The starting design is a 64-residue minibinder that lays a four-stranded sheet against a largely helical face of its target, the 60S ribosome subunit biogenesis protein NIP7 homolog from flowering plants (Mesangiospermae).

Target sequence: MRTLDEQETTIVFEKLFKFVGNNLKNIVDNPSYEGPAQDPLPGRYCFRLQKNRVYYASESLVKRATNVSKELLVSLGVQVGKFTHSGNFHLTIHALSLLAPNAKHKVWLKPTSEMSFLYGNAVLKAHLGRITEDINGGDGIVVYSMSDVPLGFGIATKSTKDVRKSDPQTMVVIHQGDIGEYLRLEDEL

Starting design: MIKFKKIKIISKNRYKFELYLFLTESGKPAGALLIAKDKKGKEYAFFIPKITEEEFKELLKKLR

This is the structural model for those sequences.
């Protein structure tokens, strides 16, 4: 477990910014005693890298841990994502607990369309029950049920205005992660 | 861990600006966050991923 260097930090922050916008400053400098859902411990939070995976965890607990297993890291904080060998950074589904409370751009799926998304399919215009204003293409989107349950996340293909003009079969969110992945990808998580 | 520098700037009657420089734990720049707020309170946020301290100082000077 180590700190991130300049390039690693920038890549992670840029990815998070796509989803959380100005809430990034609160994630980066979190003096709250209330942590993410998986780490309720008080104190400042930080980012750490282990085996190409980035974690958002309590600074006090990380400093007391010398050699930390993957299982212990899950109990200390939230996995954010994974660096590939090419140097790209991909959010993993674990990040949803960090993204959802801080999300700037959201879509809500009709109940009949939830399973399509949970099987890894893109969100089509016809699937939407609700969408936030002021989305631009390329923005990070947190995907919800109409009951406000976070289902996953993806990337907007077009603006809110263009979505409303598009036909029902138009792809509007490119899938990147969903809570069904906990069942399909346990060995990779 | 990651260090966060907050700089609040008020410039031009149209927009109120805030500029934040994100730092690594070693104090190196890791990006900047620019927030522009119009008179109606609508916020526009921009992330600047590759910024040196000199570029940040020049951006700060231009916003004042």
């Amino acid at each position: 477990m180590r700190t991130l260097d300049e390039q690693e930090t920038t890549i992670v922050f840029e990815k998070l910014f796509k989803f959380v916008g100005n809430n990034l400053k609160n994630i980066v400098d979190n003096p709250s005693y209330e942590g993410p859902a998986q780490d309720p411990l008080p104190g400042r939070y930080c980012f750490r890298l282990q085996k190409n995976r980035v974690y958002y965890a309590s600074e006090s607990l990380v400093k007391r841990a010398t050699n930390v297993s993957k299982e212990l890291l899950v109990s200390l904080g939230v996995q954010v994502g994974k660096f590939t060998h090419s140097g790209n950074f991909h959010l993993t589904i674990h990040a949803l607990s960090l993204l959802a409370p801080n999300a700037k751009h959201k879509v809500w799926l009709k109940p009949t369309s939830e399973m399509s998304f949970l099987y890894g399919n893109a969100v089509l215009k016809a699937h939407l029950g609700r969408i936030t204003e002021d989305i631009n293409g390329g923005d990070g989107i947190v995907v919800y049920s109409m009951s406000d349950v976070p289902l996953g996340f993806g990337i907007a293909t077009k603006s809110t205005k263009d979505v409303r003009k598009s036909d029902p079969q138009t792809m509007v969110v490119i899938h990147q992660g969903d809570i069904g992945e906990y069942l399909r990808l346990e060995d990779e998580l | 861990m990651i260090k966060f520098k907050k700089i609040k700037i008020i410039s031009k009657n149209r927009y109120k600006f805030e500029l934040y420089l994100f730092l690594t734990e070693s104090g190196k720049p890791a990006g900047a966050l620019l927030i522009a707020k119009d008179k109606k309170g609508k916020e526009y946020a921009f992330f600047i991923p590759k910024i040196t301290e000199e570029e940040f100082k020049e951006l700060l000077k231009k916003l004042r």

The binder's Phe22, Leu33 and Phe47 cover a hydrophobic patch formed by the target's Phe13, Phe17 and Leu24, while its Ile2 and Phe4 rest on the target's Val28. Polar contacts lie around the edges. All structures and outcomes here are computed, and none is measured. Each round mutates the best design so far, called the template, and is judged against it.

Q: Is Phe4Ala predicted to be tolerated without loss of affinity?

A: No, predicted affinity falls. Phe4, on the binder's first strand, lies against the target's Val28 and Asp29. The alanine variant cannot be placed with confidence, but a methyl group probably covers too little of that surface.

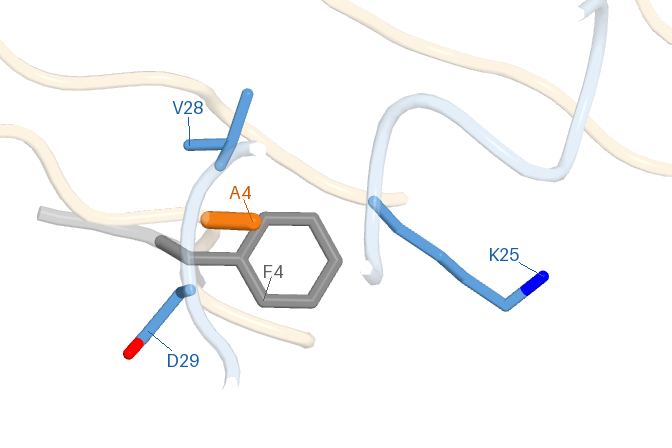
Phe4Ala near the target's Lys25, Val28 and Asp29, with the old side chain gray, the new one orange and target residues blue. Dashes in these pictures mark polar contacts in a single prediction; the text counts only contacts that most of the models share.

Q: Is the target expected to be bound less tightly after Phe4Gln/Pro49Thr?

A: Yes, much less tightly in the prediction. Polar side chains replace both the ring on the target's Val28 and the fourth-strand proline against its Glu14. No reliable binding position emerges, and either mutation could be responsible.

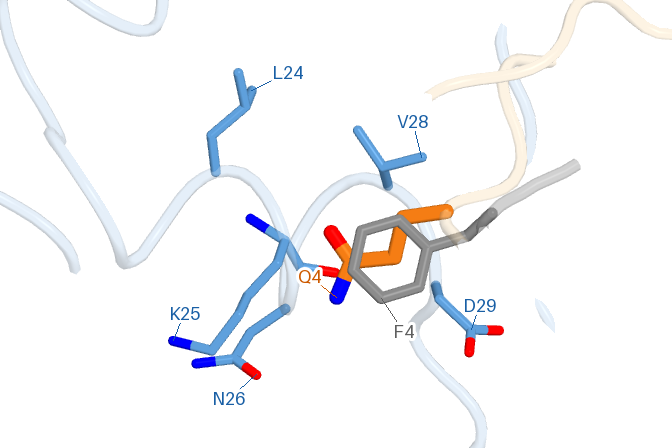
Phe4Gln, laid onto the template's pose, near the target's Lys25, Val28 and Asp29.

Q: Is Tyr20Trp positive, negative or null for predicted affinity?

A: Positive, most likely. On the second strand, tyrosine contacts only the target's Lys25, whereas tryptophan also reaches Val28 and Asp29. The broader ring seems to outweigh the loss of contact between the binder's Ile35 and that lysine. Trp20 joins the template.

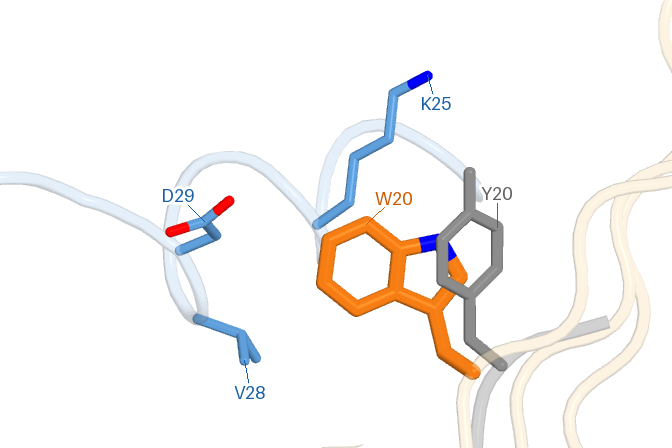
Tyr20Trp with the target's Lys25, Val28 and Asp29.

Q: Is modelled binding diminished in the Lys42Phe variant?

A: Yes, modelled binding is diminished. Lys42, on the fourth strand, forms a salt bridge with the target's Asp134. Phenylalanine has no charge to offer and finds no lasting contact in its place, so the template keeps lysine.

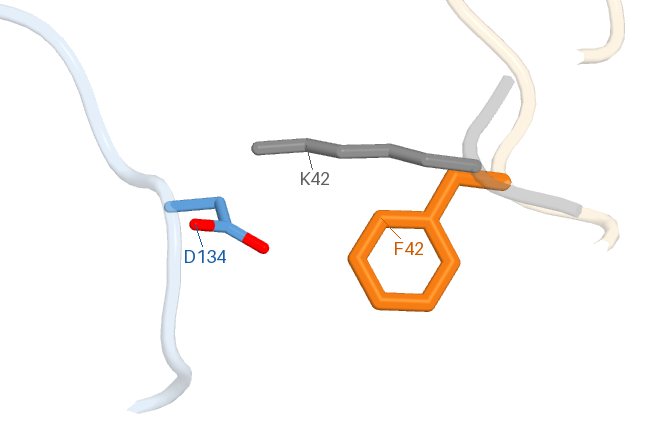
Lys42Phe with the target's Asp134.

Q: Is the Pro29Leu/Phe46Tyr variant predicted to bind better than the template, worse, or the same?

A: Far worse, by prediction. The binder's Pro29, in a loop, only grazes the target's Glu6, and Phe46, on the fourth strand, only grazes its Phe17. The variant has no dependable placement. Such light contacts do not explain the drop, and the two mutations cannot be separated.

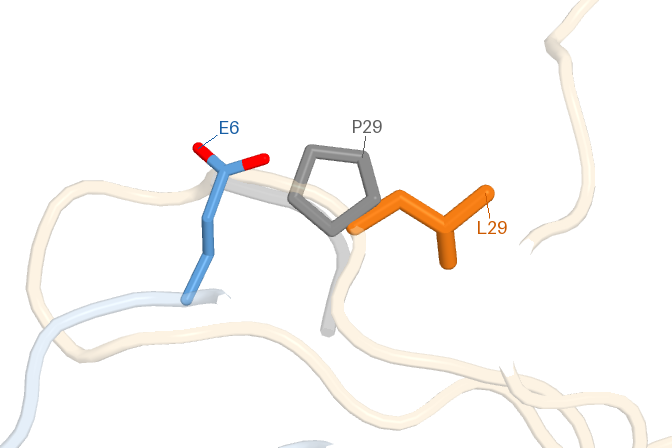
Pro29Leu with the target's Glu6.

Q: Does the Leu33Ile variant lose predicted affinity?

A: Yes, a great deal of predicted affinity is lost. Leu33, on the third strand, sits against the target's Phe17, and with isoleucine the binder's position becomes uncertain. The two residues are the same size, so shape is the likely cause: isoleucine branches right beside the backbone.

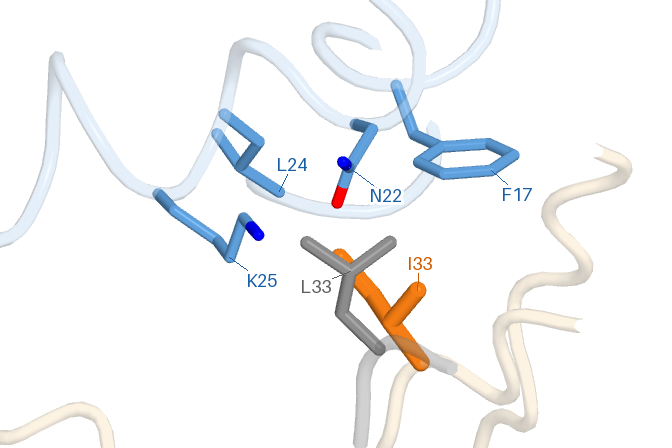
Leu33Ile with the target's Phe17, Asn22, Leu24 and Lys25.

Q: Is Met1Asn tolerated without loss of computed affinity?

A: No, computed affinity drops sharply. The binder's first residue leans on the target's Arg44 and makes a backbone hydrogen bond to Glu59. The variant yields no trustworthy complex. Asparagine has the same backbone, so the long nonpolar side chain may be what holds this end in place.

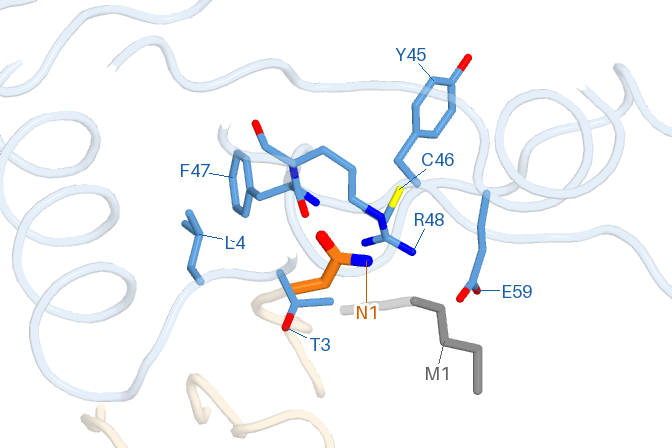
Met1Asn, laid onto the template's pose, near the target's Tyr45, Arg48 and Glu59.

Q: Will the target be bound less tightly after Ile2Val, as modelled?

A: Yes, less tightly in the model. Ile2, just ahead of the first strand, nestles against the target's Val28, Tyr45, Cys46 and Phe47, and pairs backbone to backbone with Tyr45. Valine, one carbon smaller, holds none of these contacts steadily, which suggests that the site needs isoleucine's reach.

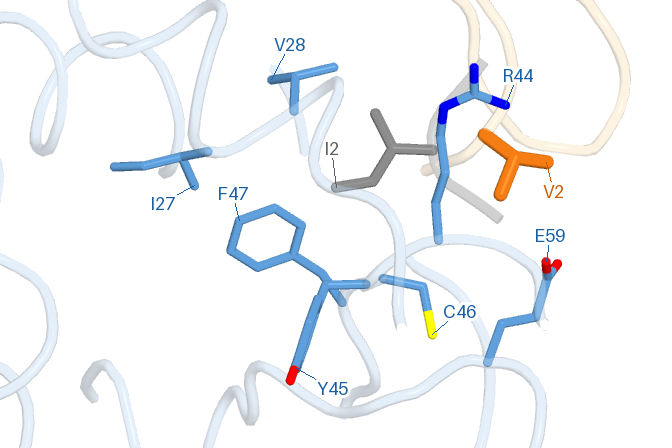
Ile2Val with the target's Val28, Tyr45, Cys46 and Phe47.

Q: Does Phe46Glu rate as positive, negative or null for expected affinity?

A: Positive, most likely. Glutamate, like phenylalanine, just brushes the target's Phe17, so the contacts do not account for the predicted gain. This position evidently does not require a ring. Glu46 is carried forward.

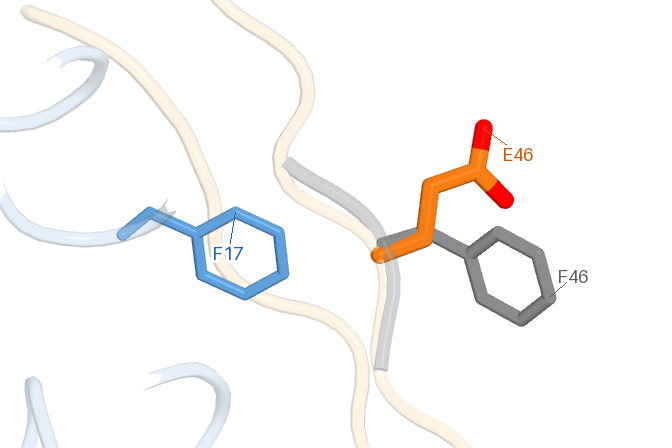
Phe46Glu with the target's Phe17.

Q: Is predicted binding diminished by Phe4Ala, now that the template carries Trp20 and Glu46?

A: Yes, predicted binding is greatly diminished. Alanine keeps the target's Val28 but loses Asp29. The binder's Ile2 also leaves Val28 and Tyr45, giving up its backbone hydrogen bond, and touches the target's Phe13 instead. The binder's Phe22 and Leu33 pick up the target's Lys25, apparently without making up the loss. Phe4 seems to help seat its neighbor.

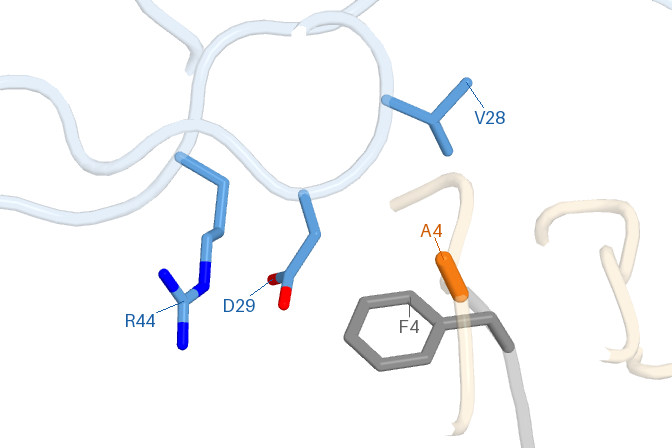
Phe4Ala with the target's Val28, Asp29 and Arg44.

Q: For modelled binding, is the Leu33Met variant better than the template, worse, or the same?

A: Better, as modelled. Methionine retains the contact with the target's Phe17, and elsewhere the binder's Thr24 gains one with Asp5. A flexible, unbranched chain may settle onto this surface more easily than leucine or isoleucine. Met33 enters the template.

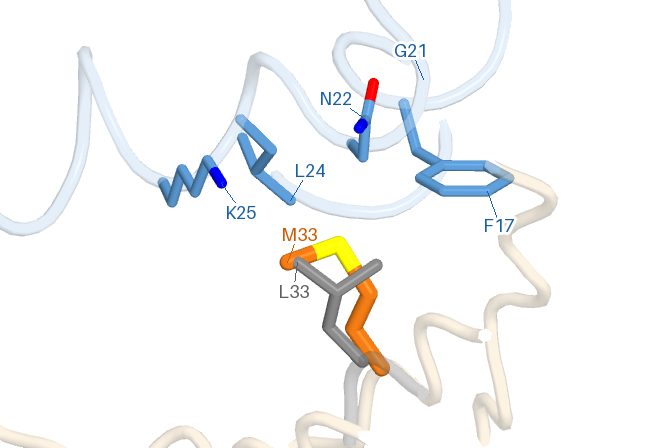
Leu33Met with the target's Phe17, Asn22 and Leu24.

Q: Does the Glu25Asp variant lose computed affinity for the target?

A: Yes, computed affinity is lost. From a loop, the binder's Glu25 touches the target's Thr3 and forms a salt bridge with Arg48, despite lying near the like-charged Glu59. Aspartate keeps only Thr3. It appears too short for the bridge, and escaping Glu59 does not seem to compensate.

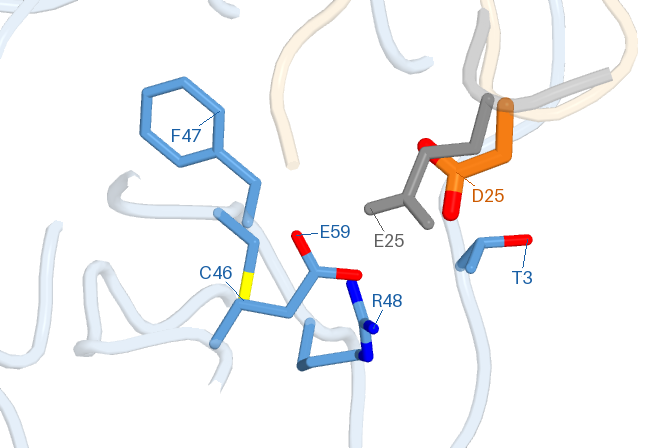
Glu25Asp with the target's Thr3, Arg48 and Glu59.

Q: Is Lys39Glu expected to be tolerated without loss of affinity?

A: Yes, with predicted affinity about unchanged. Neither side chain makes a stable contact with the target from this loop, which is probably why reversing the charge matters little. The template keeps Lys39.

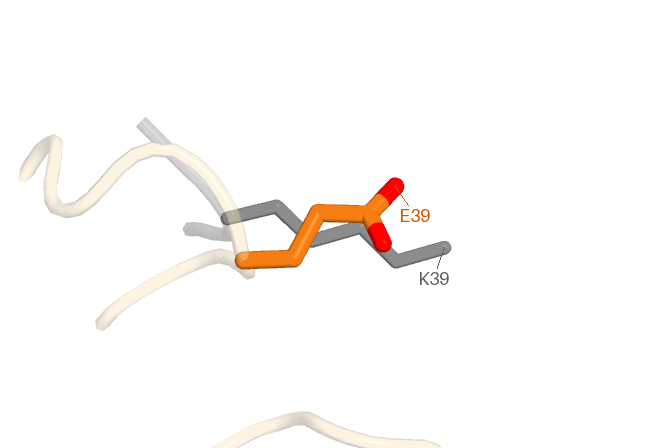
Lys39Glu, with no target residue near enough to draw.

Q: Is the target predicted to be bound less tightly after Gly31Ala/Lys50Asn?

A: No, the prediction is tighter binding. On the third strand, Gly31 hardly meets the target's Thr10, while alanine's methyl group packs against it. In a loop, Lys50 has no regular partner, while Asn50 makes a backbone hydrogen bond to the same threonine. The binder's Ala30 also gains the target's Glu6, and the salt bridge to the target's Lys25 passes from the binder's Glu18 to its Glu43. Either mutation or both could supply the gain, and both are kept.

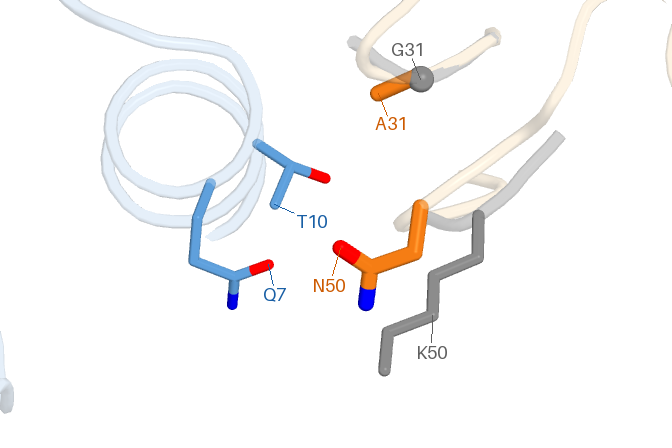
Gly31Ala/Lys50Asn with the target's Gln7 and Thr10.

Q: How does Glu43Ala rate for modelled affinity: positive, negative or null?

A: Strongly negative, most likely. Glu43, on the fourth strand, hydrogen-bonds to the target's Asn22 as well as pairing with its Lys25. Alanine can do neither, a plausible reason why the variant finds no convincing position on the target.

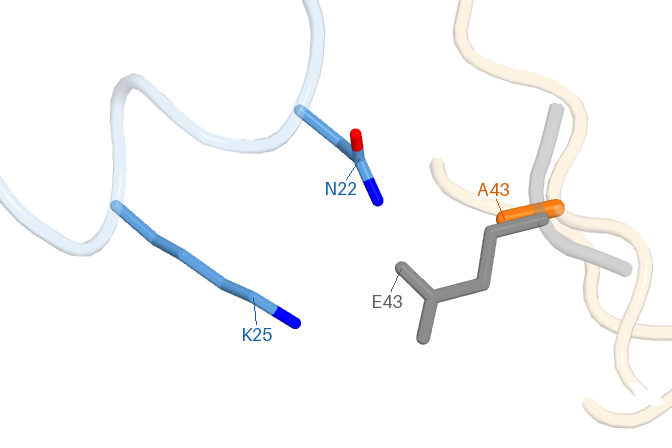
Glu43Ala, laid onto the template's pose, near the target's Asn22 and Lys25.

Q: Is computed binding diminished in the Phe47Trp variant?

A: Yes, computed binding is heavily diminished. The binder's Phe47, on the fourth strand, fits among the target's Phe13, Glu14, Phe17 and Leu24. Tryptophan touches the same residues, but the binder's Pro49 comes away from Glu14. The larger ring may crowd a site that phenylalanine already fills.

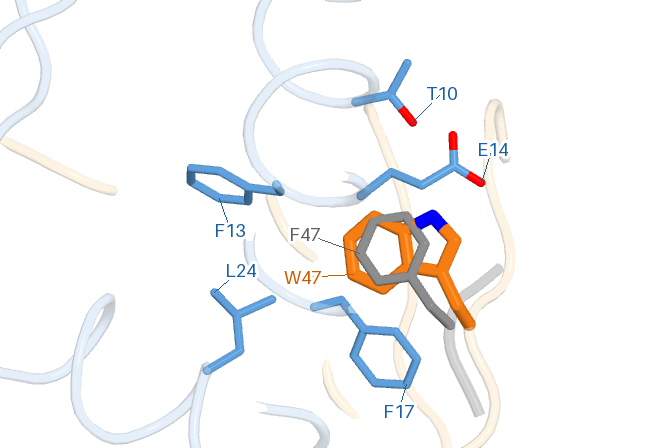
Phe47Trp with the target's Phe13, Glu14, Phe17 and Leu24.

Q: Is the Phe4Trp/Lys42Arg variant expected to bind better than the template, worse, or the same?

A: Much worse, according to the prediction. Trp4 keeps the target's Val28 but loses Asp29, and Arg42, though still positive, does not hold the bridge to Asp134. The binder's Ile2 loses its backbone bond to the target's Tyr45, and Glu43 its bridge to Lys25. With both sites disturbed, neither mutation can be singled out.

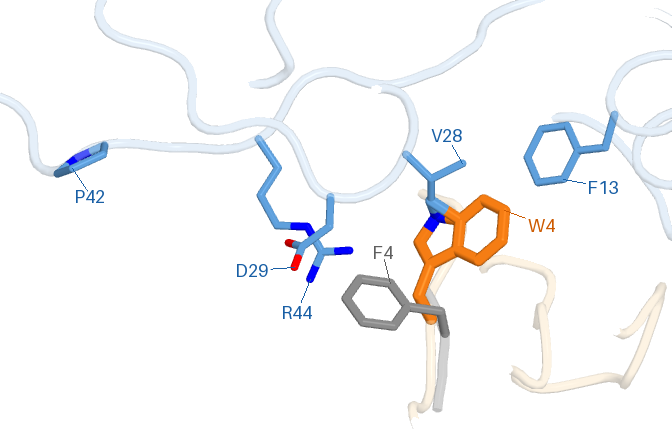
Phe4Trp near the target's Val28, Asp29 and Arg44.

Q: Does the Phe22Met variant lose predicted affinity?

A: Yes, the predicted loss is large. Phe22, on the second strand, spans the target's Phe13, Leu24 and Val28, whereas methionine touches only Thr9 and Phe13. The binder's Ile2 moves toward Phe13, and its Phe4 toward Leu24 and Lys25. Meanwhile, Met1 and Ile2 lose their backbone bonds to the target's Glu59 and Tyr45. The neighbors may be shifting into the space the ring leaves, at the expense of their own anchoring.

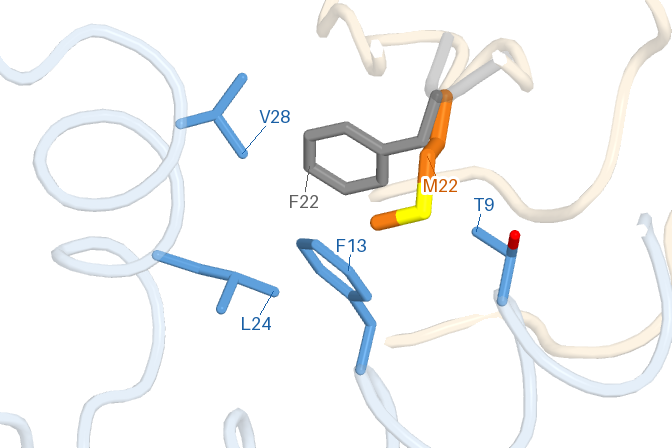
Phe22Met with the target's Thr9, Phe13, Leu24 and Val28.

The best design overall carries Tyr20Trp/Gly31Ala/Leu33Met/Phe46Glu/Lys50Asn. It is predicted to bind far better than the starting design, and its interface is modelled with confidence.

Final design: MIKFKKIKIISKNRYKFELWLFLTESGKPAAAMLIAKDKKGKEYAEFIPNITEEEFKELLKKLR

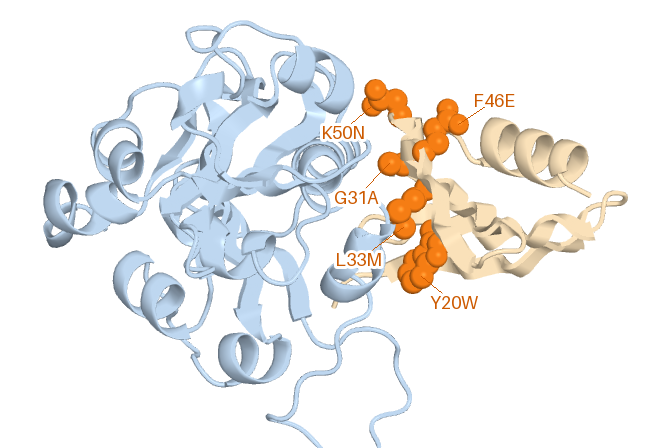
The final complex, with the target pale blue, the binder pale orange and the side chains that differ from the start as orange spheres.

For this target, the predictions favor close-fitting hydrophobic cover of Phe13, Phe17, Leu24 and Val28. On the binder, that means phenylalanine at positions 4, 22 and 47, and methionine at 33, where it finally touches the target's Phe17, Asn22 and Leu24. Tryptophan suits position 20, over the target's Lys25 and Asp29. Met1 and Ile2 anchor the start of the chain beside the target's Arg44 and Tyr45.

Around the rim, the predictions favor charges with the right reach: the binder's Glu25 for the target's Arg48, Lys42 for Asp134, and Glu43 for Asn22 and Lys25. Ala31 and Asn50 are favored as a pair at the target's Thr10, and glutamate is preferred at 46 for reasons the contacts leave open.

The changes they disfavor are shrinking the side chains at binder positions 1, 2 and 4, removing the ring at 22 or enlarging it at 47, branching next to the backbone at 33, and shortening or neutralizing a salt-bridge partner.